# Side-chain substitutions in a minibinder against an acyl-CoA thioester hydrolase

Target, an acyl-CoA thioester hydrolase from Actinomycetes: MDGETAYVPAGFSQELVVQWSDTDAAGHHHHTAIARFAEATEAAWMRALALPDYFGRAPRVRYEVDYLDRLFFGQSVRVTLRITHVGTSSLHFAFEVWALDDQGDPTVRAAAGKYVTVHASDATSSASPWPPLWRERLTAAADAPR

Starting minibinder, 84 residues: VNLAVMNPDPRARVEASVEETDDGYLVTVRLRGRRPARVVIVLFSDDPPSLGRHVVDVEPDETVTLRFSRDGDRLRAEVVERRR

A model of the two together, with the target as the first chain:
């Protein structure tokens, strides 16, 4: 096994339920529902890292999603989010959304994507470096060699 | 002290706890599920400032106990027990 120097994915997961507001008139999930799932998982992860002030100081600046299967109102999903890179002023995320069966087991991958947030000081500032404490915790939580 | 436990596997359910000891911390990780999981453990504190990170492979229904010991502002981990 050559995995001692291989990337070690690290990720945070949570379960969510497709809500009526996540669906369009045809009863299928609206494309913006995937973004909601990712954002909710990001917020939960930052709370687990004791970084509550992250919320509102890291606007998303790039977002790419592959929509792979449909989700319907009332379906349970599991979202897995990884930090793939910690930049000086940015975070790069990858995520997957999996539909769950009645036993809570993943059945199909409904979406997969990547996005980037940037550290912004208050409302008028350009990108700024992550505070050192934040960078340390984010780096510890990110994908990294073993 | 704060404990964050992470894994990317959507099927894995990981339970964890931390106990303070004289020399550091004991972290217990238990995997619920039918497949092994690679778990990343981050332990951090502001008093005194310290941070430790460890990657451990856990088997289904296994409990792994890690000792995190202080080494300056780092917490170094070793597995001290595995139980199924």
């Amino acid at each position: 096994m050559d995995g001692e120097t291989a990337y070690v994915p690290a990720g945070f997961s949570q379960e969510l339920v497709v809500q009526w507001s996540d669906t369009d008139a045809a009863g299928h999930h609206h494309h913006t529902a995937i973004a909601r799932f990712a954002e909710a998982t990001e917020a939960a992860w930052m709370r687990a890292l004791a970084l509550p002030d992250y919320f509102g100081r890291a606007p998303r600046v790039r977002y790419e999603v592959d929509y792979l299967d449909r989700l319907f109102f009332g379906q349970s999903v599991r979202v897995t989010l990884r930090i793939t890179h910690v930049g000086t002023s940015s975070l790069h995320f990858a995520f997957e959304v999996w539909a769950l069966d009645d036993q809570g087991d993943p059945t199909v991958r409904a979406a997969a994507g990547k996005y980037v947030t940037v550290h912004a000081s208050d409302a008028t500032s350009s990108a700024s470096p992550w505070p050192p404490l934040w960078r340390e915790r984010l780096t510890a939580a990110a994908d990294a060699p073993r | 002290v704060n404990l964050a436990v992470m894994n990317p596997d959507p099927r894995a359910r990981v339970e964890a706890s931390v106990e303070e000891t004289d020399d550091g911390y004991l972290v217990t990780v238990r995997l619920r599920g039918r497949r092994p999981a690679r778990v990343v453990i981050v332990l951090f504190s502001d008093d005194p400032p310290s941070l430790g990170r460890h990657v451990v492979d856990v088997e289904p229904d296994e409990t792994v106990t890690l000792r995190f010991s202080r080494d300056g502002d780092r917490l170094r981990a070793e597995v001290v027990e595995r139980r199924r």

In the starting model, the binder's first strand paired with the target backbone at Gly11, and the following loop reached target Arg78, Trp98 and Pro106. Its fourth and fifth strands covered a helical patch around target Leu49, Arg137 and Ala140. All structures and binding effects here are computed and would need testing by experiment.

## The helical patch and the loop after strand 1

Changing binder phenylalanine 44 to glutamine was predicted to be severely damaging. The ring had rested against target Leu49, Ala50 and Arg137, and the variant had no reliable docking position. A polar amide probably suited this largely nonpolar surface poorly.

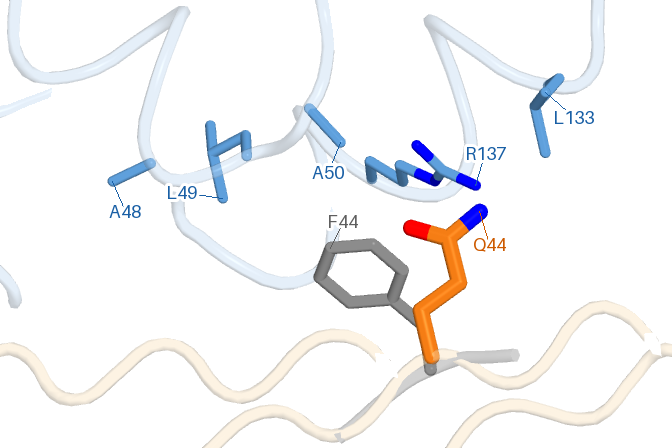
Phenylalanine 44 (gray) to glutamine (orange), overlaid on the earlier pose, with target residues including Leu49, Ala50 and Arg137 in blue. These views use one predicted model apiece and draw its polar contacts as dashes; the description keeps to bonds found in a majority of the models.

With binder arginine 11 changed to aspartate, the design ranked lower than the start. Arginine had touched target Pro106, whereas the variant could not be placed with certainty. Aspartate's shorter reach, or its negative charge near target Asp105, may have been responsible.

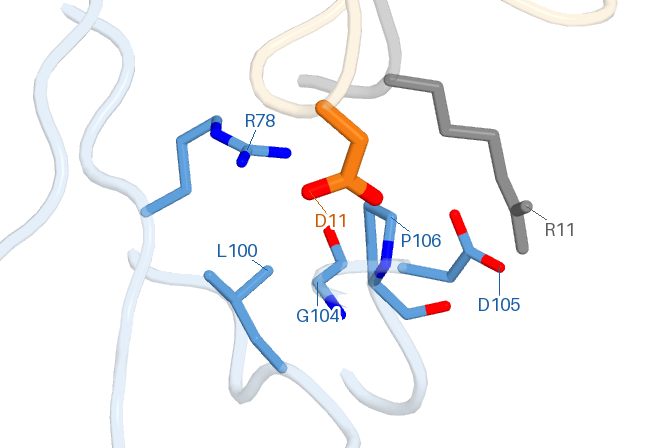
Arginine 11 to aspartate, overlaid on the earlier pose near target Arg78, Asp105 and Pro106.

Binder proline 8 to valine together with proline 10 to glycine ranked far lower. Pro8 had contacted target Pro9, Ala10 and Arg82, while Pro10 met target Trp98 and hydrogen-bonded through its backbone to Arg78. No dependable complex emerged, perhaps because the loop loosened, and neither substitution could be blamed alone.

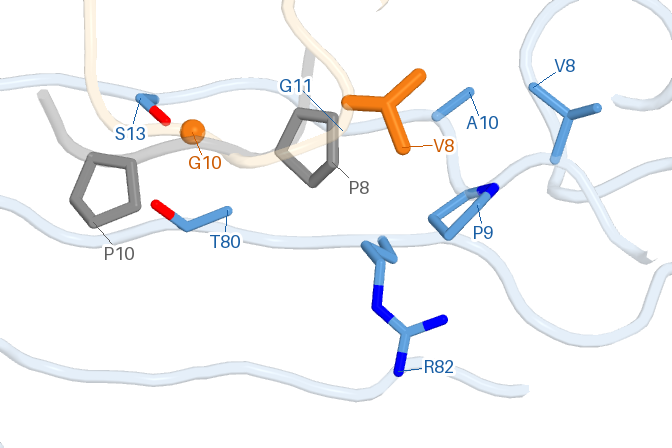
Proline 8 to valine and proline 10 to glycine, overlaid on the earlier pose near target Pro9, Ala10 and Thr80.

Binder proline 8 to asparagine was predicted to bind much more tightly, and replaced the start as the current lead. Asn8 lay against target Val8 and Ala10, leaving Pro9 and Arg82. Binder Ala4 gained target Ala48, binder Met6 gained Phe12, and the binder's Arg11 backbone bonded to Arg78. Binder Pro10 lost target Trp98, while binder Arg38 no longer sat near the like-charged target Arg146. Removing proline's backbone constraint may have let the whole strand settle better.

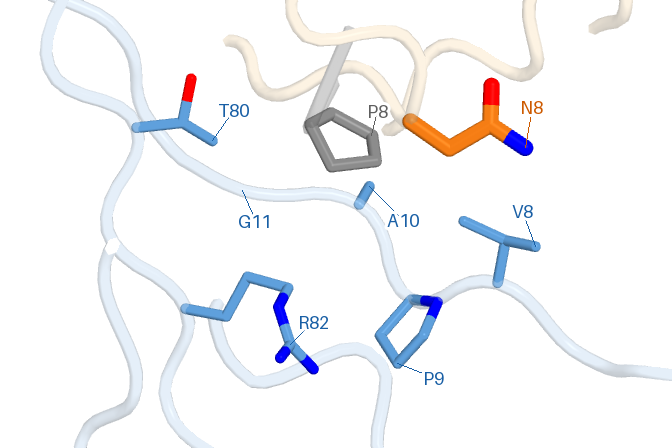
Proline 8 to asparagine, beside target Val8, Pro9 and Ala10.

A variant combining binder valine 42 to isoleucine with phenylalanine 44 to valine ranked higher and became the current lead. Ile42 kept target Ala140 and added Leu49 and Ala141, while Val44 retained Ala50 and Arg137 but gave up Leu49. Binder Asn2 also gained a hydrogen bond to the target's Arg47 backbone. Redistributing nonpolar bulk plausibly improved the fit, though the credit belonged to the pair.

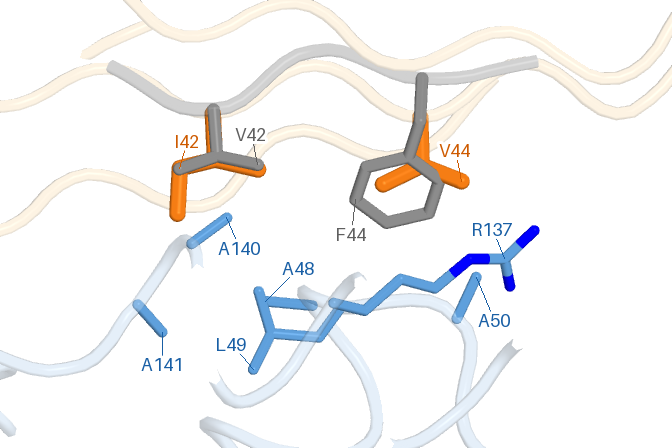
Valine 42 to isoleucine and phenylalanine 44 to valine, against target Leu49, Ala50, Arg137 and Ala140.

Binder valine 44 to methionine was predicted to be tolerated, ranking about level, so valine stayed. Methionine kept target Arg137 and exchanged Ala50 for Leu49, which binder Ile42 then lost. Binder Asn8 added a hydrogen bond to the target's Val8 backbone. The packing seemed to have been reshuffled without net gain.

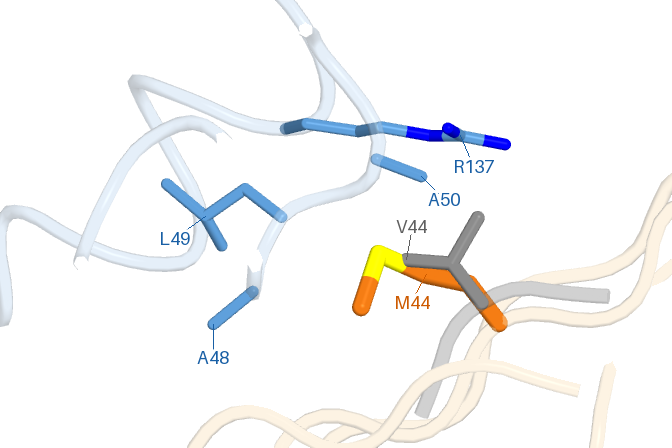
Valine 44 to methionine, near target Leu49, Ala50 and Arg137.

## The first strand and its junction with the loop

Together, binder alanine 4 to asparagine and asparagine 7 to aspartate ranked lower than the current lead. Asn4 kept target Ala48 and Leu49 and added a hydrogen bond to Trp45, and Asp7 preserved the backbone pairing with target Gly11. Binder Pro10 lost target Thr80 and took over the Arg78 bond from binder Arg11. Stripping water from the new groups may have outweighed the added bond, but their effects were not separated.

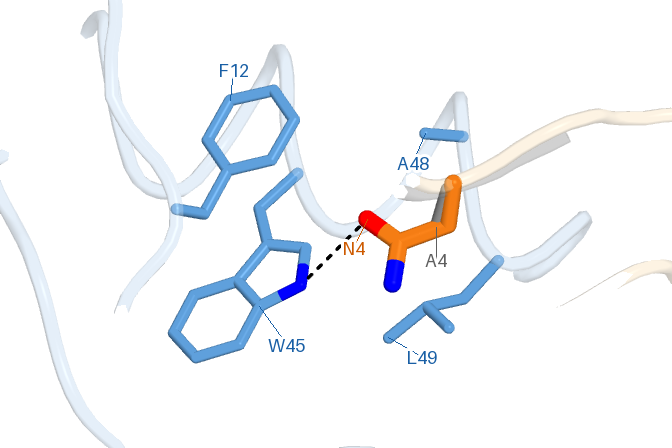
Alanine 4 to asparagine, beside target Trp45, Ala48 and Leu49.

Returning binder asparagine 8 to proline was predicted to weaken binding. Proline kept target Val8 and added Gly11, but binder Ala4 lost target Leu49 and binder Met6 lost Ala10. Gains elsewhere, including binder Pro10 against target Trp98, did not compensate, again suggesting that proline here hindered the strand's seating.

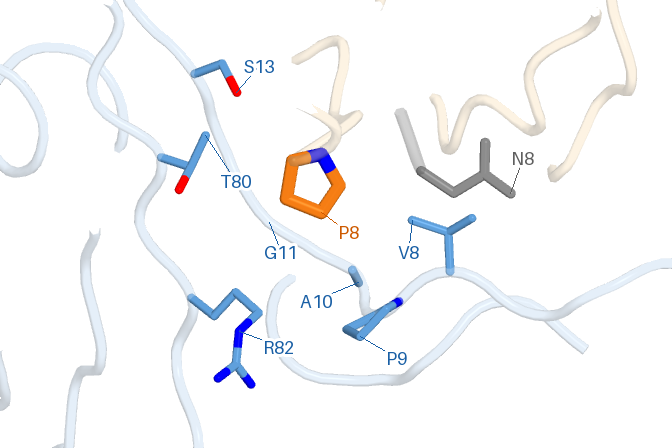
Asparagine 8 to proline near target Val8, Ala10 and Gly11, with the earlier binder overlaid on the new pose.

## The helical patch and the charged rim

Binder valine 44 to glutamate ranked far lower. Valine had nestled against target Ala50 and Arg137, and the variant gave no convincing bound arrangement. Although the nearby arginine might have offered a salt bridge, this result and the glutamine variant both pointed to a need for nonpolar packing.

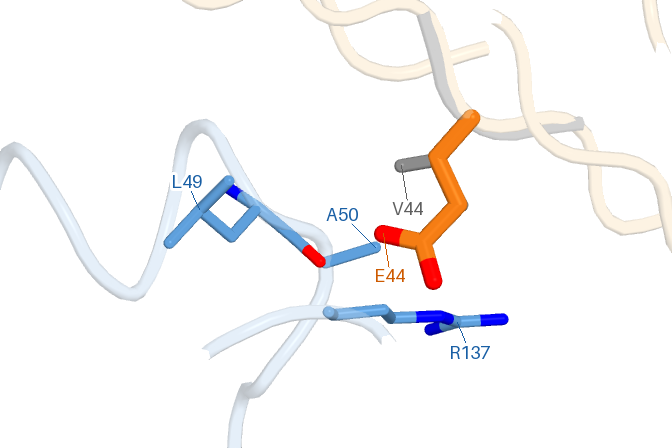
Valine 44 to glutamate, overlaid on the earlier pose near target Leu49, Ala50 and Arg137.

Changing binder arginine 53 to lysine left the ranking essentially unchanged, and arginine was retained. Both residues lay against target Ala140 and hydrogen-bonded to its backbone, so either long, positive side chain apparently served.

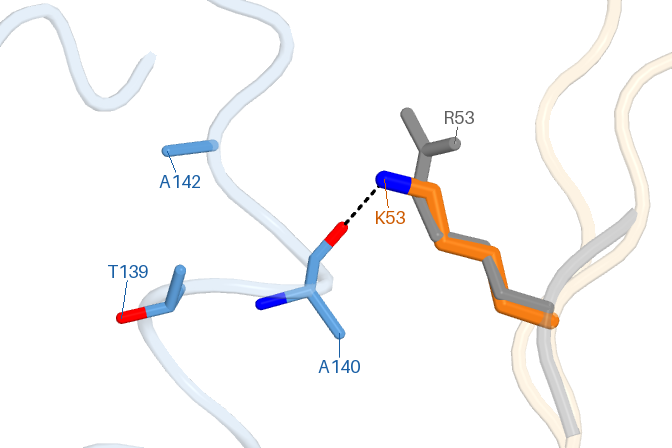
Arginine 53 to lysine, near target Thr139, Ala140 and Ala142.

The charge reversal of binder arginine 34 to glutamate was predicted to be neutral and was not carried forward. A salt bridge to target Asp105 disappeared, and glutamate found no lasting partner. That bridge probably contributed little, as is common for ion pairs exposed to water.

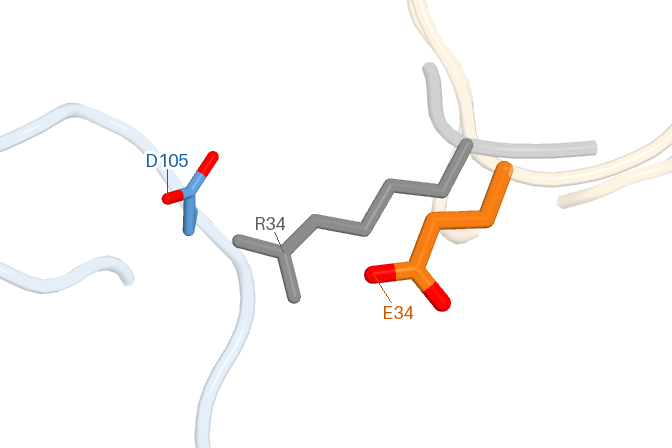
Arginine 34 to glutamate, with target Asp105.

## Side chains along strand 1

The binder's asparagine 2 to valine variant was predicted to bind much more weakly. Asparagine had hydrogen-bonded to the target's Arg47 backbone and touched Ala50; with valine, the binder's placement became uncertain. Valine's side chain cannot form that bond, which likely explained the loss.

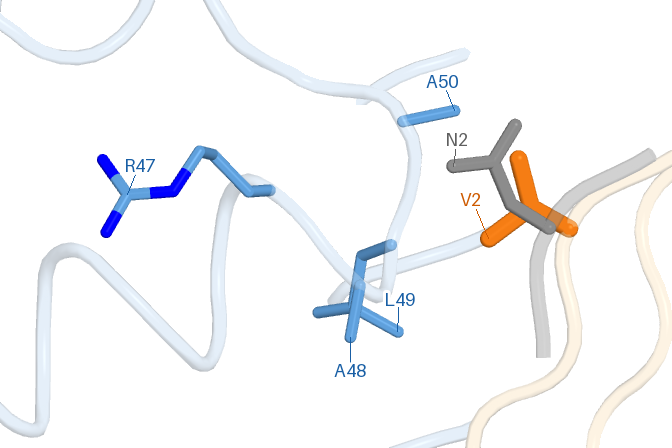
Asparagine 2 to valine, near target Arg47 and Ala50.

Binder valine 5 to methionine ranked lower. Both side chains only grazed target Phe12, so direct contacts did not explain the result. Farther along, binder Pro10 lost target Thr80 and binder Arg11 lost Trp98, hinting at an indirect effect on the loop.

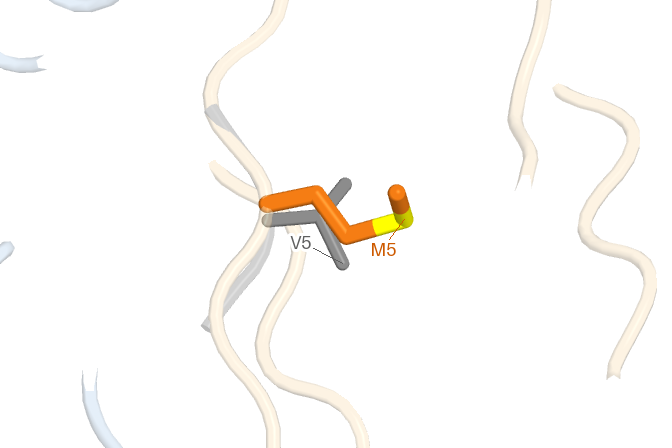
Valine 5 to methionine, with no target residue close enough to draw.

Changing binder methionine 6 to glycine was predicted to be damaging. Methionine had reached among target Ala10, Gly11, Phe12, Trp45 and Ala141, whereas glycine merely brushed Ala10 and Gly11. Binder Asn7 also lost its backbone pairing with target Gly11, suggesting that the methionine anchored the strand.

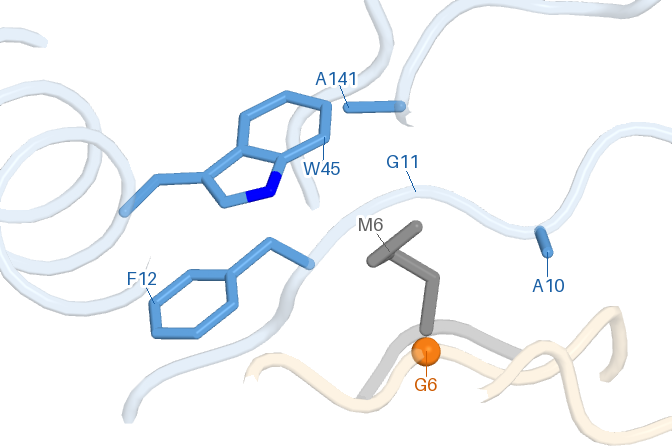
Methionine 6 to glycine, among target Ala10, Phe12, Trp45 and Ala141.

## The loop and strand 4

Binder proline 10 to valine was predicted to be advantageous, and this variant became the current lead. Valine kept target Thr80 and took over both the Trp98 contact and the backbone hydrogen bond to Arg78 from binder Arg11. That bond had also shifted in lower-ranking variants, so branched nonpolar packing with a freer backbone seemed the likelier benefit.

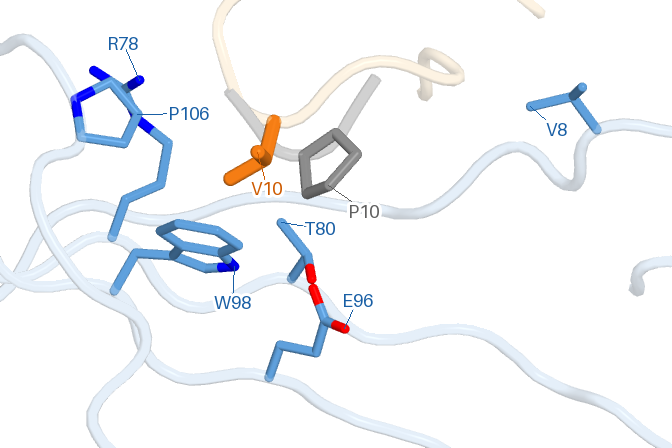
Proline 10 to valine, against target Arg78, Thr80 and Trp98.

Pairing binder asparagine 8 to valine with valine 44 to tryptophan gave a variant that ranked far lower. Asn8 had touched target Val8, and Val44 had met target Leu49, Ala50 and Arg137; no trustworthy complex remained. Tryptophan may have been too bulky, or valine unsuited to the loop, but the pair could not distinguish these causes.

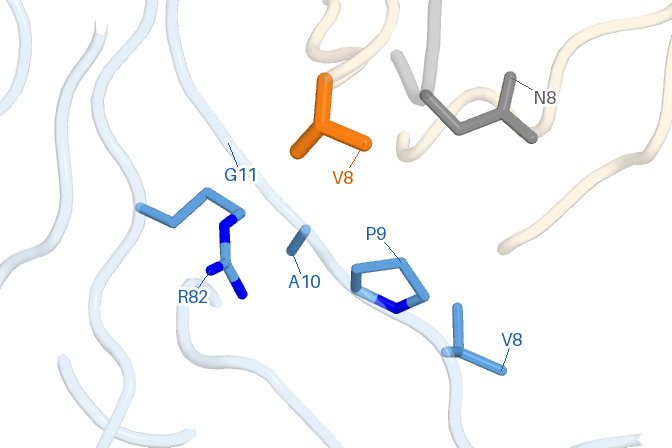
Asparagine 8 to valine, near target Val8, Pro9 and Ala10.

## The whole interface

The best design carried proline 8 to asparagine, proline 10 to valine, valine 42 to isoleucine and phenylalanine 44 to valine. It ranked far higher than the start, with a well-defined predicted interface.

Final sequence: VNLAVMNNDVRARVEASVEETDDGYLVTVRLRGRRPARVVIILVSDDPPSLGRHVVDVEPDETVTLRFSRDGDRLRAEVVERRR

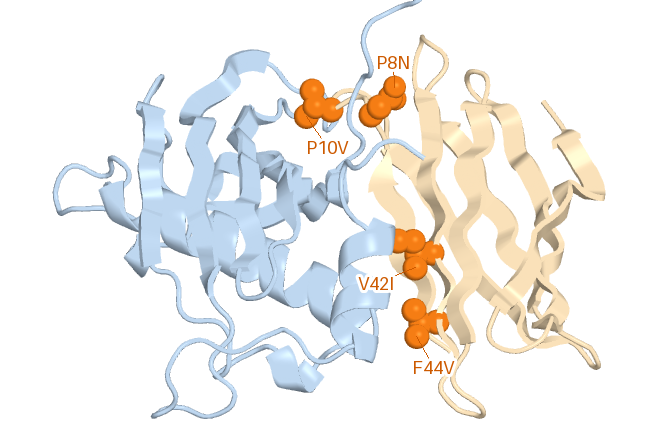
The final complex, with the target pale blue, the binder pale orange and side chains that differ from the start as orange spheres.

Along the binder's first strand, the predictions favored a hydrogen-bonding asparagine at position 2, a long nonpolar anchor at 6, and backbone pairing between position 7 and target Gly11. In the loop, they preferred asparagine at 8 and valine at 10 over proline, and arginine over aspartate at 11. Against the target's helices, they favored isoleucine at 42 alongside valine or methionine at 44, and accepted arginine or lysine at 53. The charge at binder position 34 mattered little.

The clearest substitutions to avoid were glutamine or glutamate at 44 and valine at 2, followed by glycine at 6 and methionine at 5. Asparagine at 4 with aspartate at 7 was disfavored as a pair, as was valine at 8 with either glycine at 10 or tryptophan at 44.